# Tuning an antibody against a Tox-MPTase4 domain

The target is a Tox-MPTase4 domain-containing protein from Alphaproteobacteria, possibly just one domain of it.

Target sequence: MGYKMKSSVAKIIIENGLVEKKALPPGIQGVTYNDGTIAIDKNLSPVQQKIALSHERVHRDQILRGDLSYDDENIYWKGKKYPRKNMKEGFPKLEWEAEAYKKQSKK

Its site combines strands bearing Y33, Y70, Y76 and K81, loops bearing N34, D35 and D71–E73, and helical I63 and L64. The binder is an antibody Fv, numbered sequentially along each chain.

Starting design: VH: EVQLQQSGAELVKPGASVKLSCTASGFTDTDFDMHWVKQRPEKGLEWIGRIDLESGSTKYDPKFQDKATITADTSSNTAYLQLSSLTSEDTAVYYCAGHQTPPLTYWGQGTTLTVSS VL: DIQMTQSPASLSASVGETVTITCRASGNRDAILAWYQQKQGKSPQLLVYNMKLLKDGVPSRFSGSGSGTQYSLKINSLQPEDFGSYYCQHNVGSIYTFGGGTKLEIK

The two are predicted to dock like this:
């Protein structure tokens, strides 16, 4: 974890208006909600928070363009239902995650 | 084109049970969730519950948990709503509605249920 | 507790006017929010999904907006075919909840 979150968090919130920092469950670095708002784990390093934010902004774009949504049982992607119980966690090869991993942190 | 066709109107006595049906047609290979919605005369819409037509998995609004039972026949793409211990409060139009992905994209024509002594 | 408060309950307007209907949700940011139109004697029909996306064939004079717990449906330049009842609906934890409805009548 690179640098302190204080000024980066404040900038992220001001610039995007819909991003917050809070404690997230273990293994969860960021969350994009169905309303397009984002939460980033406050315990990540500043570098990791930037990467996580880039990742979640892709999911926000997917939601806002109508490709992605979810509930407690399913992920809905491009008109298809994907039951969460049939999923392996952290699947970069899932179509919606593949786009986010490809686009996150362009270095 | 997906179409939802509901069973005909029902006139039943208090204390009886009734089973309404809704058949989906025009399917692709995509999964389909079927929902039931109640609308009493001059009232709003109330969600009862839904069933995944493929898996049979159900979910209910808690206030209907003891009133309604939703089942399906996957081979005929038909969902059923059974309502038990009928009272005058169950007099309503019942809609089926469904989707491959939320929200409720397709709606049936409604089935009128009248509970009268 | 999942509740939807829709307002106003009824609204009179003239053709050509612009109206706004609101919903307050007692849910969280994971809600999938939709708007439906129901003309007298007919089944409801989907207008707006994912808060702001128009279903195909819905005129662009309809628009949805909002985030968090407050959402709006705006109808610009009302047409004779727009009169009827309108319902908001959200899905939280796979529980669907409708607002109480708004009856839009010609003035």
């Amino acid at each position: 974890m690179g640098y302190k979150m204080k000024s980066s968090v404040a900038k992220i919130i001001i610039e995007n208006g819909l991003v917050e920092k809070k404690a997230l469950p273990p293994g969860i670095q960021g969350v994009t909600y169905n309303d397009g708002t984002i939460a980033i784990d406050k315990n990540l390093s500043p570098v990791q928070q930037k990467i996580a934010l880039s990742h979640e902004r892709v999911h926000r774009d997917q939601i806002l363009r109508g490709d992605l949504s979810y509930d407690d049982e399913n992920i809905y992607w491009k008109g298809k239902k994907y039951p969460r119980k049939n999923m392996k966690e952290g699947f970069p090869k899932l179509e919606w995650e593949a786009e986010a991993y490809k686009k996150q942190s362009k270095k | 084109e997906v179409q939802l066709q509901q069973s005909g109107a029902e006139l039943v006595k208090p204390g009886a049970s009734v089973k309404l049906s809704c058949t989906a047609s025009g399917f692709t290979d995509t999964d389909f969730d079927m929902h039931w919605v109640k609308q009493r005369p001059e009232k709003g819409l109330e969600w009862i519950g839904r069933i995944d037509l493929e898996s049979g998995s159900t979910k209910y609004d808690p206030k209907f948990q003891d009133k309604a039972t939703i089942t399906a026949d996957t081979s005929s793409n038909t969902a059923y709503l059974q309502l038990s211990s009928l009272t005058s409060e169950d007099t309503a139009v019942y809609y089926c509605a469904g989707h491959q992905t939320p929200p409720l994209t397709y709606w049936g024509q409604g089935t009128t249920l009248t509970v009268s002594s | 507790d999942i509740q939807m408060t829709q307002s106003p309950a009824s609204l009179s307007a003239s053709v050509g006017e612009t109206v706004t209907i609101t919903c307050r949700a007692s849910g969280n940011r994971d809600a999938i929010l939709a708007w439906y139109q129901q003309k007298q004697g007919k089944s409801p029909q989907l207008l707006v999904y994912n808060m702001k996306l128009l279903k195909d064939g819905v005129p662009s004079r309809f628009s949805g907006s909002g985030s968090g717990t407050q959402y709006s449906l705006k109808i610009n330049s009302l047409q004779p075919e727009d009169f009827g009842s309108y319902y908001c609906q959200h899905n939280v934890g796979s529980i669907y909840t409708f607002g109480g409805g708004t009856k839009l009548e010609i003035k």

All structures and effects are computed, by comparing modelled complexes, rather than measured.

## Step 1: light-chain K52R+L53I

Both positions graze target L64. What do chemically similar replacements do?

Prediction: Stability is essentially unchanged, and the starting design remains the running best. Light-chain R52 rests against target L64, while light-chain I53 stays peripheral.

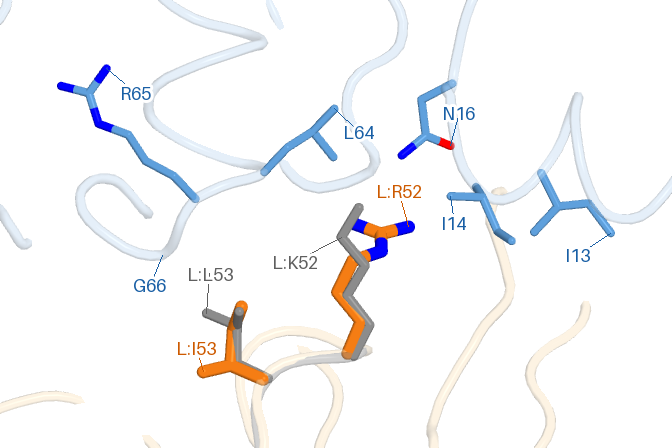
Light-chain K52R+L53I near target L64, R65 and G66, with the old binder overlaid on the new pose; old side chains are gray, new ones orange and target residues blue. Each close-up shows one of several predicted models, with close polar atoms joined by dashes; the text goes by what most predictions agree on, which may be fewer bonds.

## Step 2: light-chain I32E+S94D

Light-chain I32 lies against target N34, and light-chain S94 hydrogen-bonds to target D71 and D72. What if both become acidic?

Prediction: The pair is predicted to destabilize the complex greatly, leaving no reliable pose. Repulsion from the target's aspartates is a plausible cause.

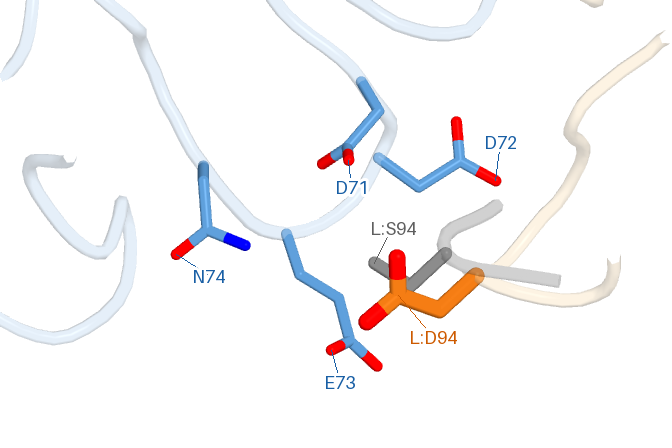
Light-chain S94D beside target D71, D72 and E73.

## Step 3: heavy-chain K59H + light-chain N50D

Heavy-chain K59 forms a salt bridge with target D72; light-chain N50 skims target I63, G66, L68 and S69. How does shifting their charges play out?

Prediction: Stability hardly moves, so neither mutation is kept. The pose differs, however: heavy-chain H59 meets target R65, and light-chain D50 pairs with target R57 and R60. This says little about the original site.

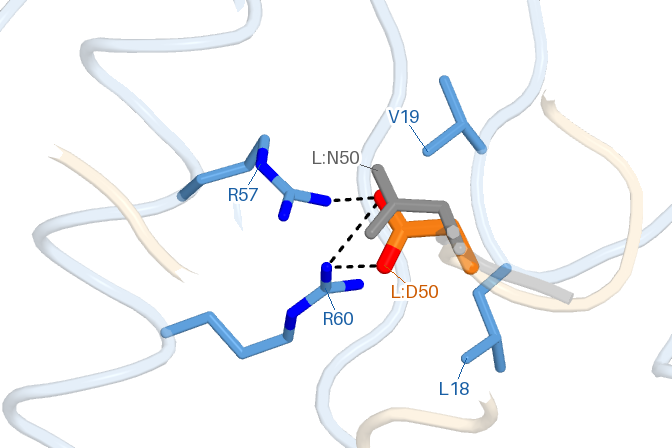
Light-chain N50D near target R57 and R60, with the old binder overlaid on the new pose.

## Step 4: heavy-chain Q100K + light-chain I32L+V92W

Heavy-chain Q100 brushes target Y76, G79 and K81, light-chain I32 touches target N34, and light-chain V92 has no steady partner. What follows from adding charge and bulk?

Prediction: Together they are predicted to stabilize the complex, giving a new running best. Light-chain W92 reaches target S7, D71 and D72, light-chain L32 still meets target N34, and heavy-chain K100 only grazes target G79. Light-chain R29 switches its salt bridge from target E20 to D35. The indole may cover unused surface, though its share is not isolated.

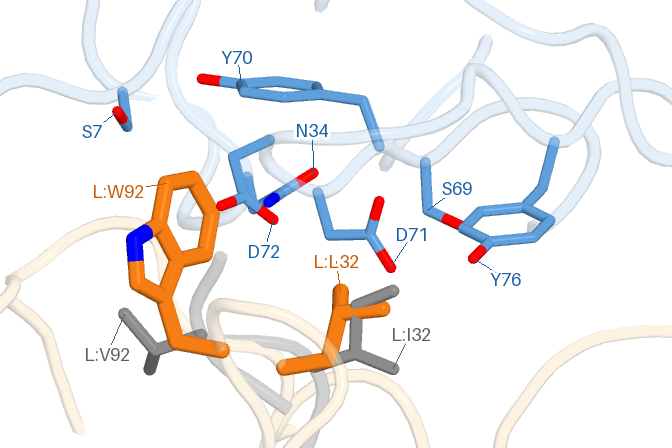
Light-chain I32L+V92W near target N34, D71 and D72.

## Step 5: light-chain M51I+N91L

Light-chain M51 sits against target N34 and D35, and light-chain N91 lightly touches target D71. How do branched hydrocarbons fare here?

Prediction: The modelled complex is sharply destabilized, with no dependable pose. Losing a polar amide near target D71 could be responsible, but this step cannot separate the mutations.

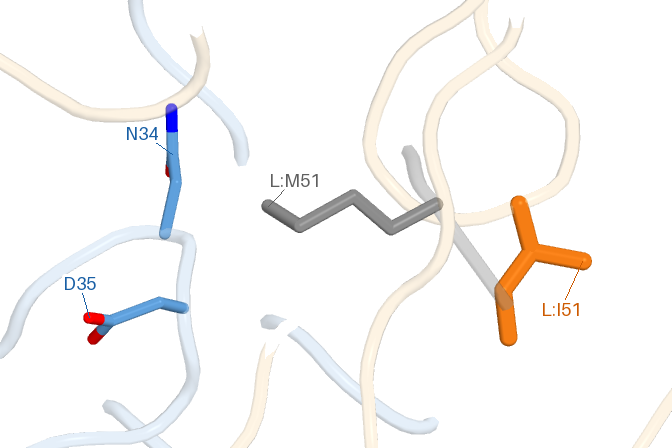
Light-chain M51I beside target N34 and D35.

## Step 6: light-chain M51I+G93S

Light-chain M51 contacts target N34 and D35, while the backbone of light-chain G93 hydrogen-bonds to target D72. What does this pairing do?

Prediction: It stabilizes the modelled complex and becomes the running best. Light-chain I51 keeps methionine's partners, and light-chain S93 adds a side-chain hydrogen bond to target D72, plausibly helping because hydroxyls suit carboxylates. Light-chain N91L now looks the likelier problem in step 5.

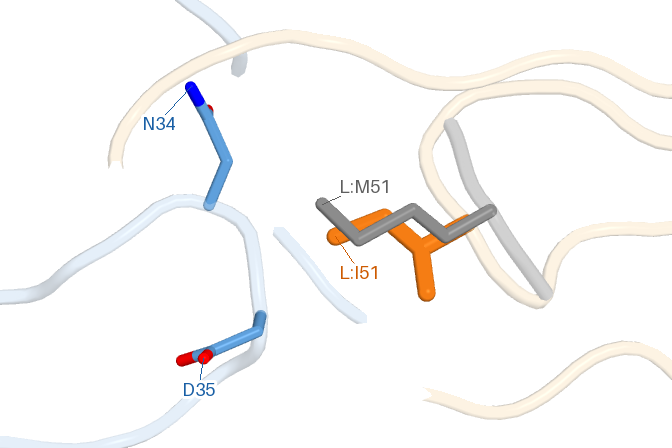
Light-chain M51I next to target N34 and D35.

## Step 7: heavy-chain D33H+K59H + light-chain L53V

Heavy-chain D33 and K59 form salt bridges with target K81 and E73, respectively; light-chain L53 leans on target L64. What happens with histidines and a smaller hydrophobe?

Prediction: A large destabilization is predicted, and the pose becomes uncertain. Mostly neutral histidine probably cannot replace these charges, although heavy-chain K59H was tolerated in step 3's different pose.

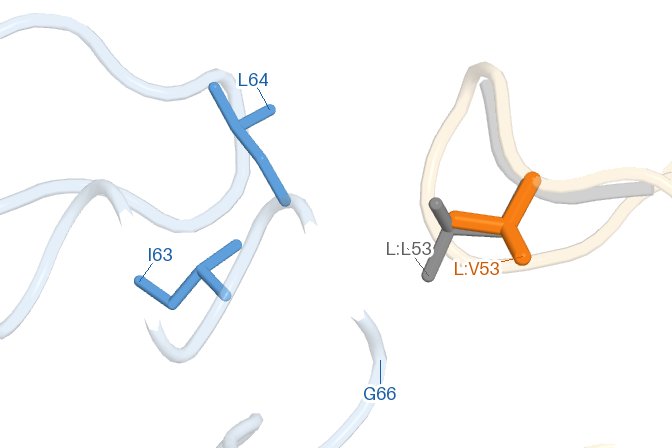
Light-chain L53V near target I63, L64 and G66, overlaid on the earlier pose.

## Step 8: heavy-chain P102E + light-chain R29D+D30E

Heavy-chain P102 rests on target Y76. Light-chain R29 touches target Y33 and T37, and light-chain D30 touches target Y33, N34 and Y70. What if all three positions carry new acidic side chains?

Prediction: Computed stability falls steeply, and no trustworthy pose emerges. Carboxylates probably suit neither the tyrosine faces nor nearby target D35.

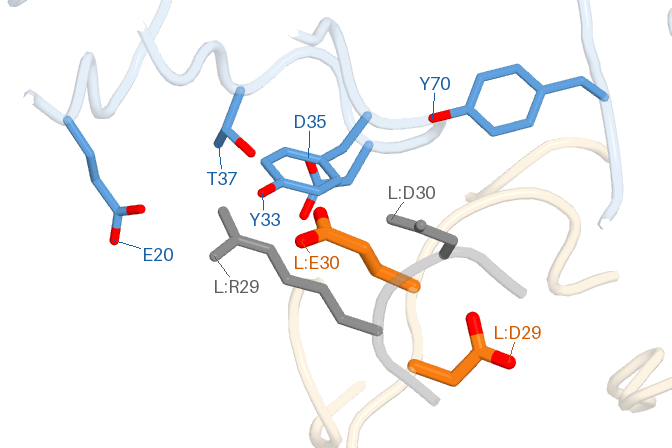
Light-chain R29D+D30E near target Y33, D35 and Y70, overlaid on the earlier pose.

## Step 9: heavy-chain D52E + light-chain R29H+W92V

Heavy-chain D52 pairs with target K81, light-chain R29 contacts target Y33 and T37, and light-chain W92 covers target Y70, D71 and D72. How does resizing them turn out?

Prediction: The set is predicted to destabilize the complex severely, without a settled pose. Shorter light-chain residues may surrender contact surface, and glutamate may misplace the salt bridge.

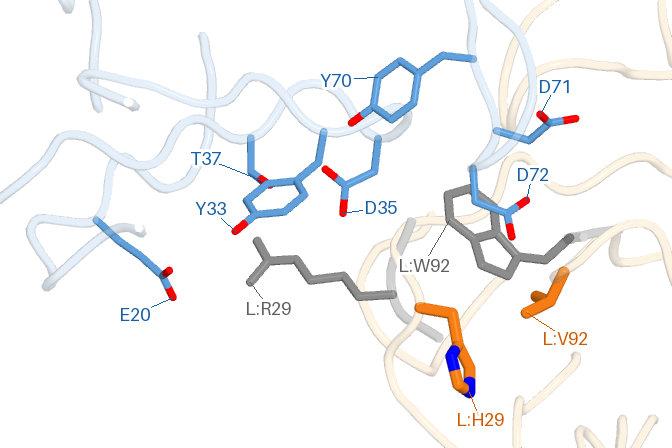
Light-chain R29H+W92V near target Y33, Y70 and D72, overlaid on the earlier pose.

## Step 10: heavy-chain H99K + light-chain K52R

Heavy-chain H99 has no steady partner; light-chain K52 touches target L64 and hydrogen-bonds to target D35's backbone. What do these basic replacements bring?

Prediction: The modelled complex is strongly destabilized. Heavy-chain K99 pairs with target D72, but the pose shifts: the salt bridges of heavy-chain D52 and K59 vanish, and light-chain R52 merely skims target G66. The new lysine may pull the antibody out of register.

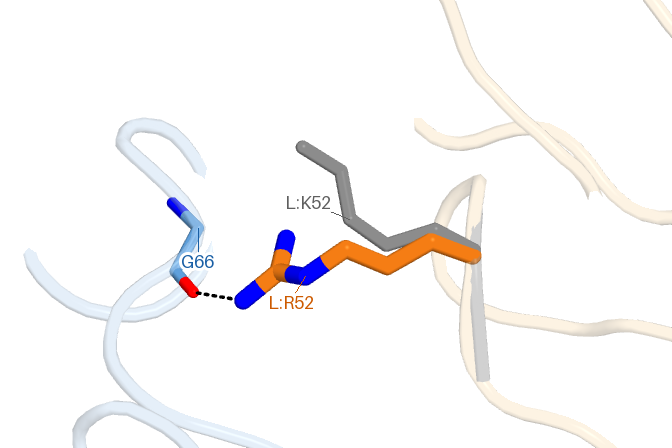
Light-chain K52R near target G66, with the old binder overlaid on the new pose.

## Step 11: heavy-chain D52W + light-chain L53M+S93T

These positions contact target K81, L64 and D72, respectively. What comes of bulkier or longer side chains?

Prediction: Considerable destabilization is expected. Heavy-chain W52 lies against target K81 and P83 without a salt bridge, while light-chain M53 and T93 only graze their partners. New polar contacts elsewhere apparently fail to compensate.

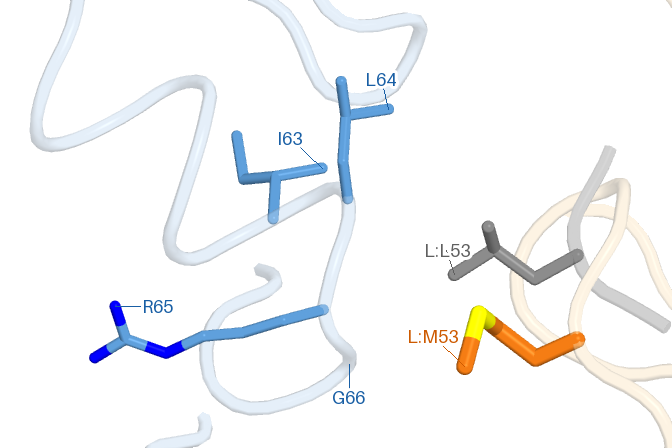
Light-chain L53M near target L64, R65 and G66.

## Step 12: heavy-chain D31V + light-chain L32Q+S93N

Heavy-chain D31 brushes target K81, light-chain L32 meets target N34, and light-chain S93 hydrogen-bonds to target D72. How do a valine and two amides compare?

Prediction: They destabilize the modelled complex. Heavy-chain V31 makes no steady contact, light-chain Q32 touches its neighbours only loosely, and light-chain N93 keeps the backbone hydrogen bond but loses the side-chain one. Each loss could contribute.

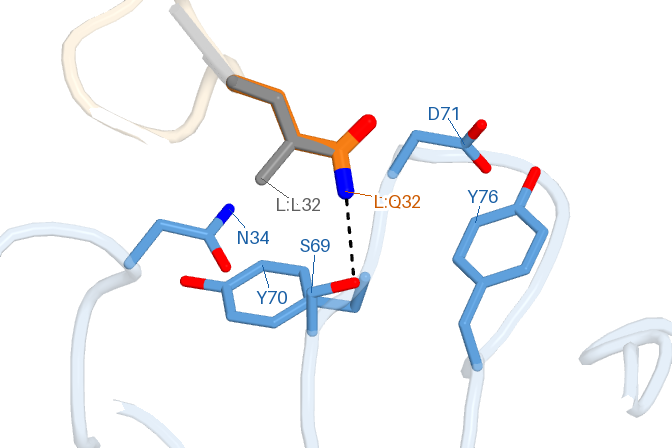
Light-chain L32Q near target N34, Y70 and Y76.

## Step 13: light-chain D30N+K52R

Light-chain D30 contacts target Y33, N34 and Y70; light-chain K52 contacts target D35 and L64. What do an amide and a guanidinium change?

Prediction: This pair is predicted to stabilize the complex and becomes the running best. Light-chain N30 gains hydrogen bonds to target N34 and Y70, while light-chain R52 preserves lysine's contacts. Unlike a carboxylate, an amide can donate as well as accept, which may explain the gain.

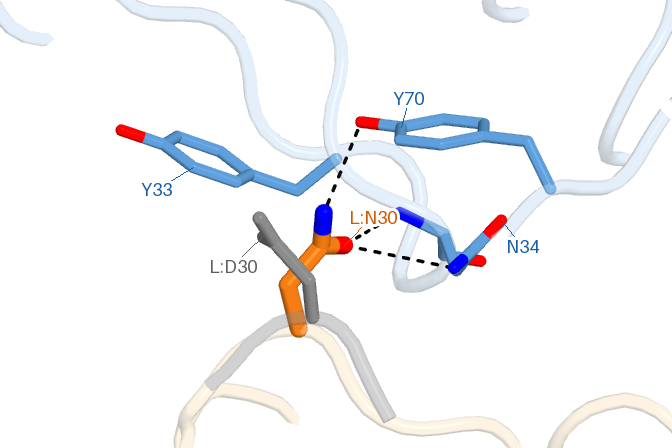
Light-chain D30N among target Y33, N34 and Y70.

## Step 14: light-chain L33V+Y96V

Neither residue steadily touches the target. What happens when both shrink?

Prediction: The modelled complex is heavily destabilized. Neither valine makes steady contact, yet light-chain R29 loses its salt bridge to target D35, and light-chain N30 loses a hydrogen bond to target N34. Weakened support beneath that antibody loop is a possible reason.

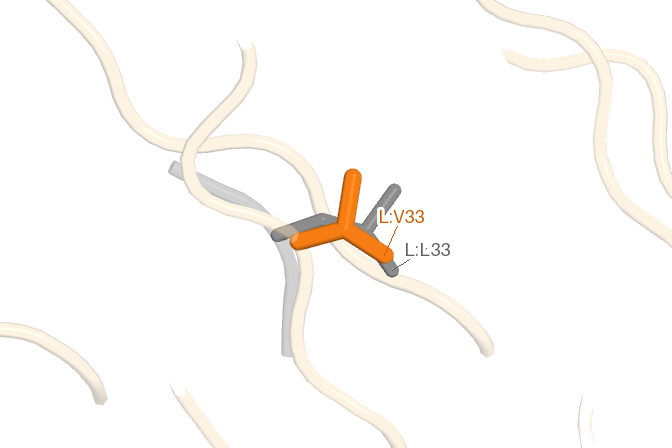
Light-chain L33V, with no target residue close enough to draw.

## Step 15: light-chain L53H+Y96V

Light-chain L53 skims target I63, L64 and G66, while light-chain Y96 has no steady partner. How does this combination fare?

Prediction: Stability is about level, and the running best stays. Light-chain H53 hydrogen-bonds to target I63's backbone and rests against target L64 and G66. Unless this masks a cost of light-chain Y96V, light-chain L33V probably drove the loss in step 14.

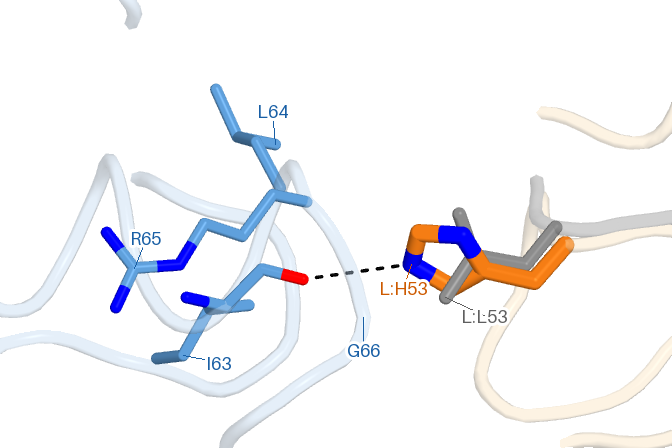
Light-chain L53H near target I63, L64 and G66.

## The overall best design

Step 13's design carries heavy-chain Q100K and light-chain D30N+I32L+M51I+K52R+V92W+G93S. It is predicted to form a far more stable complex than the start, with moderate confidence in the interface.

Final design: VH: EVQLQQSGAELVKPGASVKLSCTASGFTDTDFDMHWVKQRPEKGLEWIGRIDLESGSTKYDPKFQDKATITADTSSNTAYLQLSSLTSEDTAVYYCAGHKTPPLTYWGQGTTLTVSS VL: DIQMTQSPASLSASVGETVTITCRASGNRNALLAWYQQKQGKSPQLLVYNIRLLKDGVPSRFSGSGSGTQYSLKINSLQPEDFGSYYCQHNWSSIYTFGGGTKLEIK

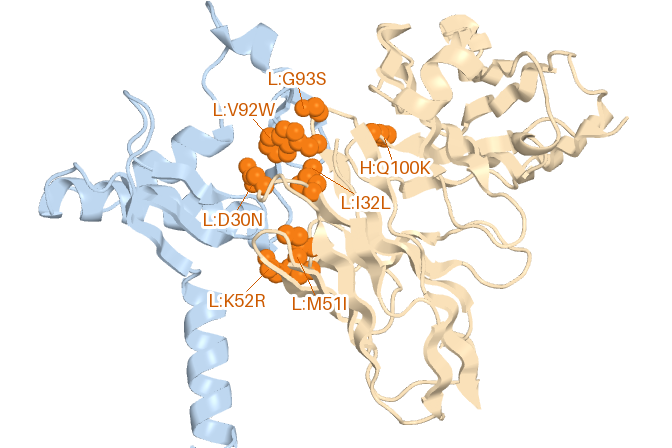
The final complex, with the target pale blue, the binder pale orange and mutated side chains as orange spheres.

## What this target wants

Mutations always came in groups, so individual preferences are inferences. The predictions favor acidic heavy-chain D33 and D52 facing target K81, basic heavy-chain K59 facing target E73, and heavy-chain T101 and P102 against target Y76.

Around target Y33–D35, they favor basic light-chain R29, an amide at light-chain 30, and aliphatic side chains at light-chain 32 and 51. Along target Y70–D72, they favor a large aromatic at light-chain 92 and a small hydroxyl at light-chain 93.

They disfavor extra acids near the target's aspartates, trading salt bridges for bulk, lysine at heavy-chain 99, and disturbing light-chain L33 or N91, which may matter despite little direct contact.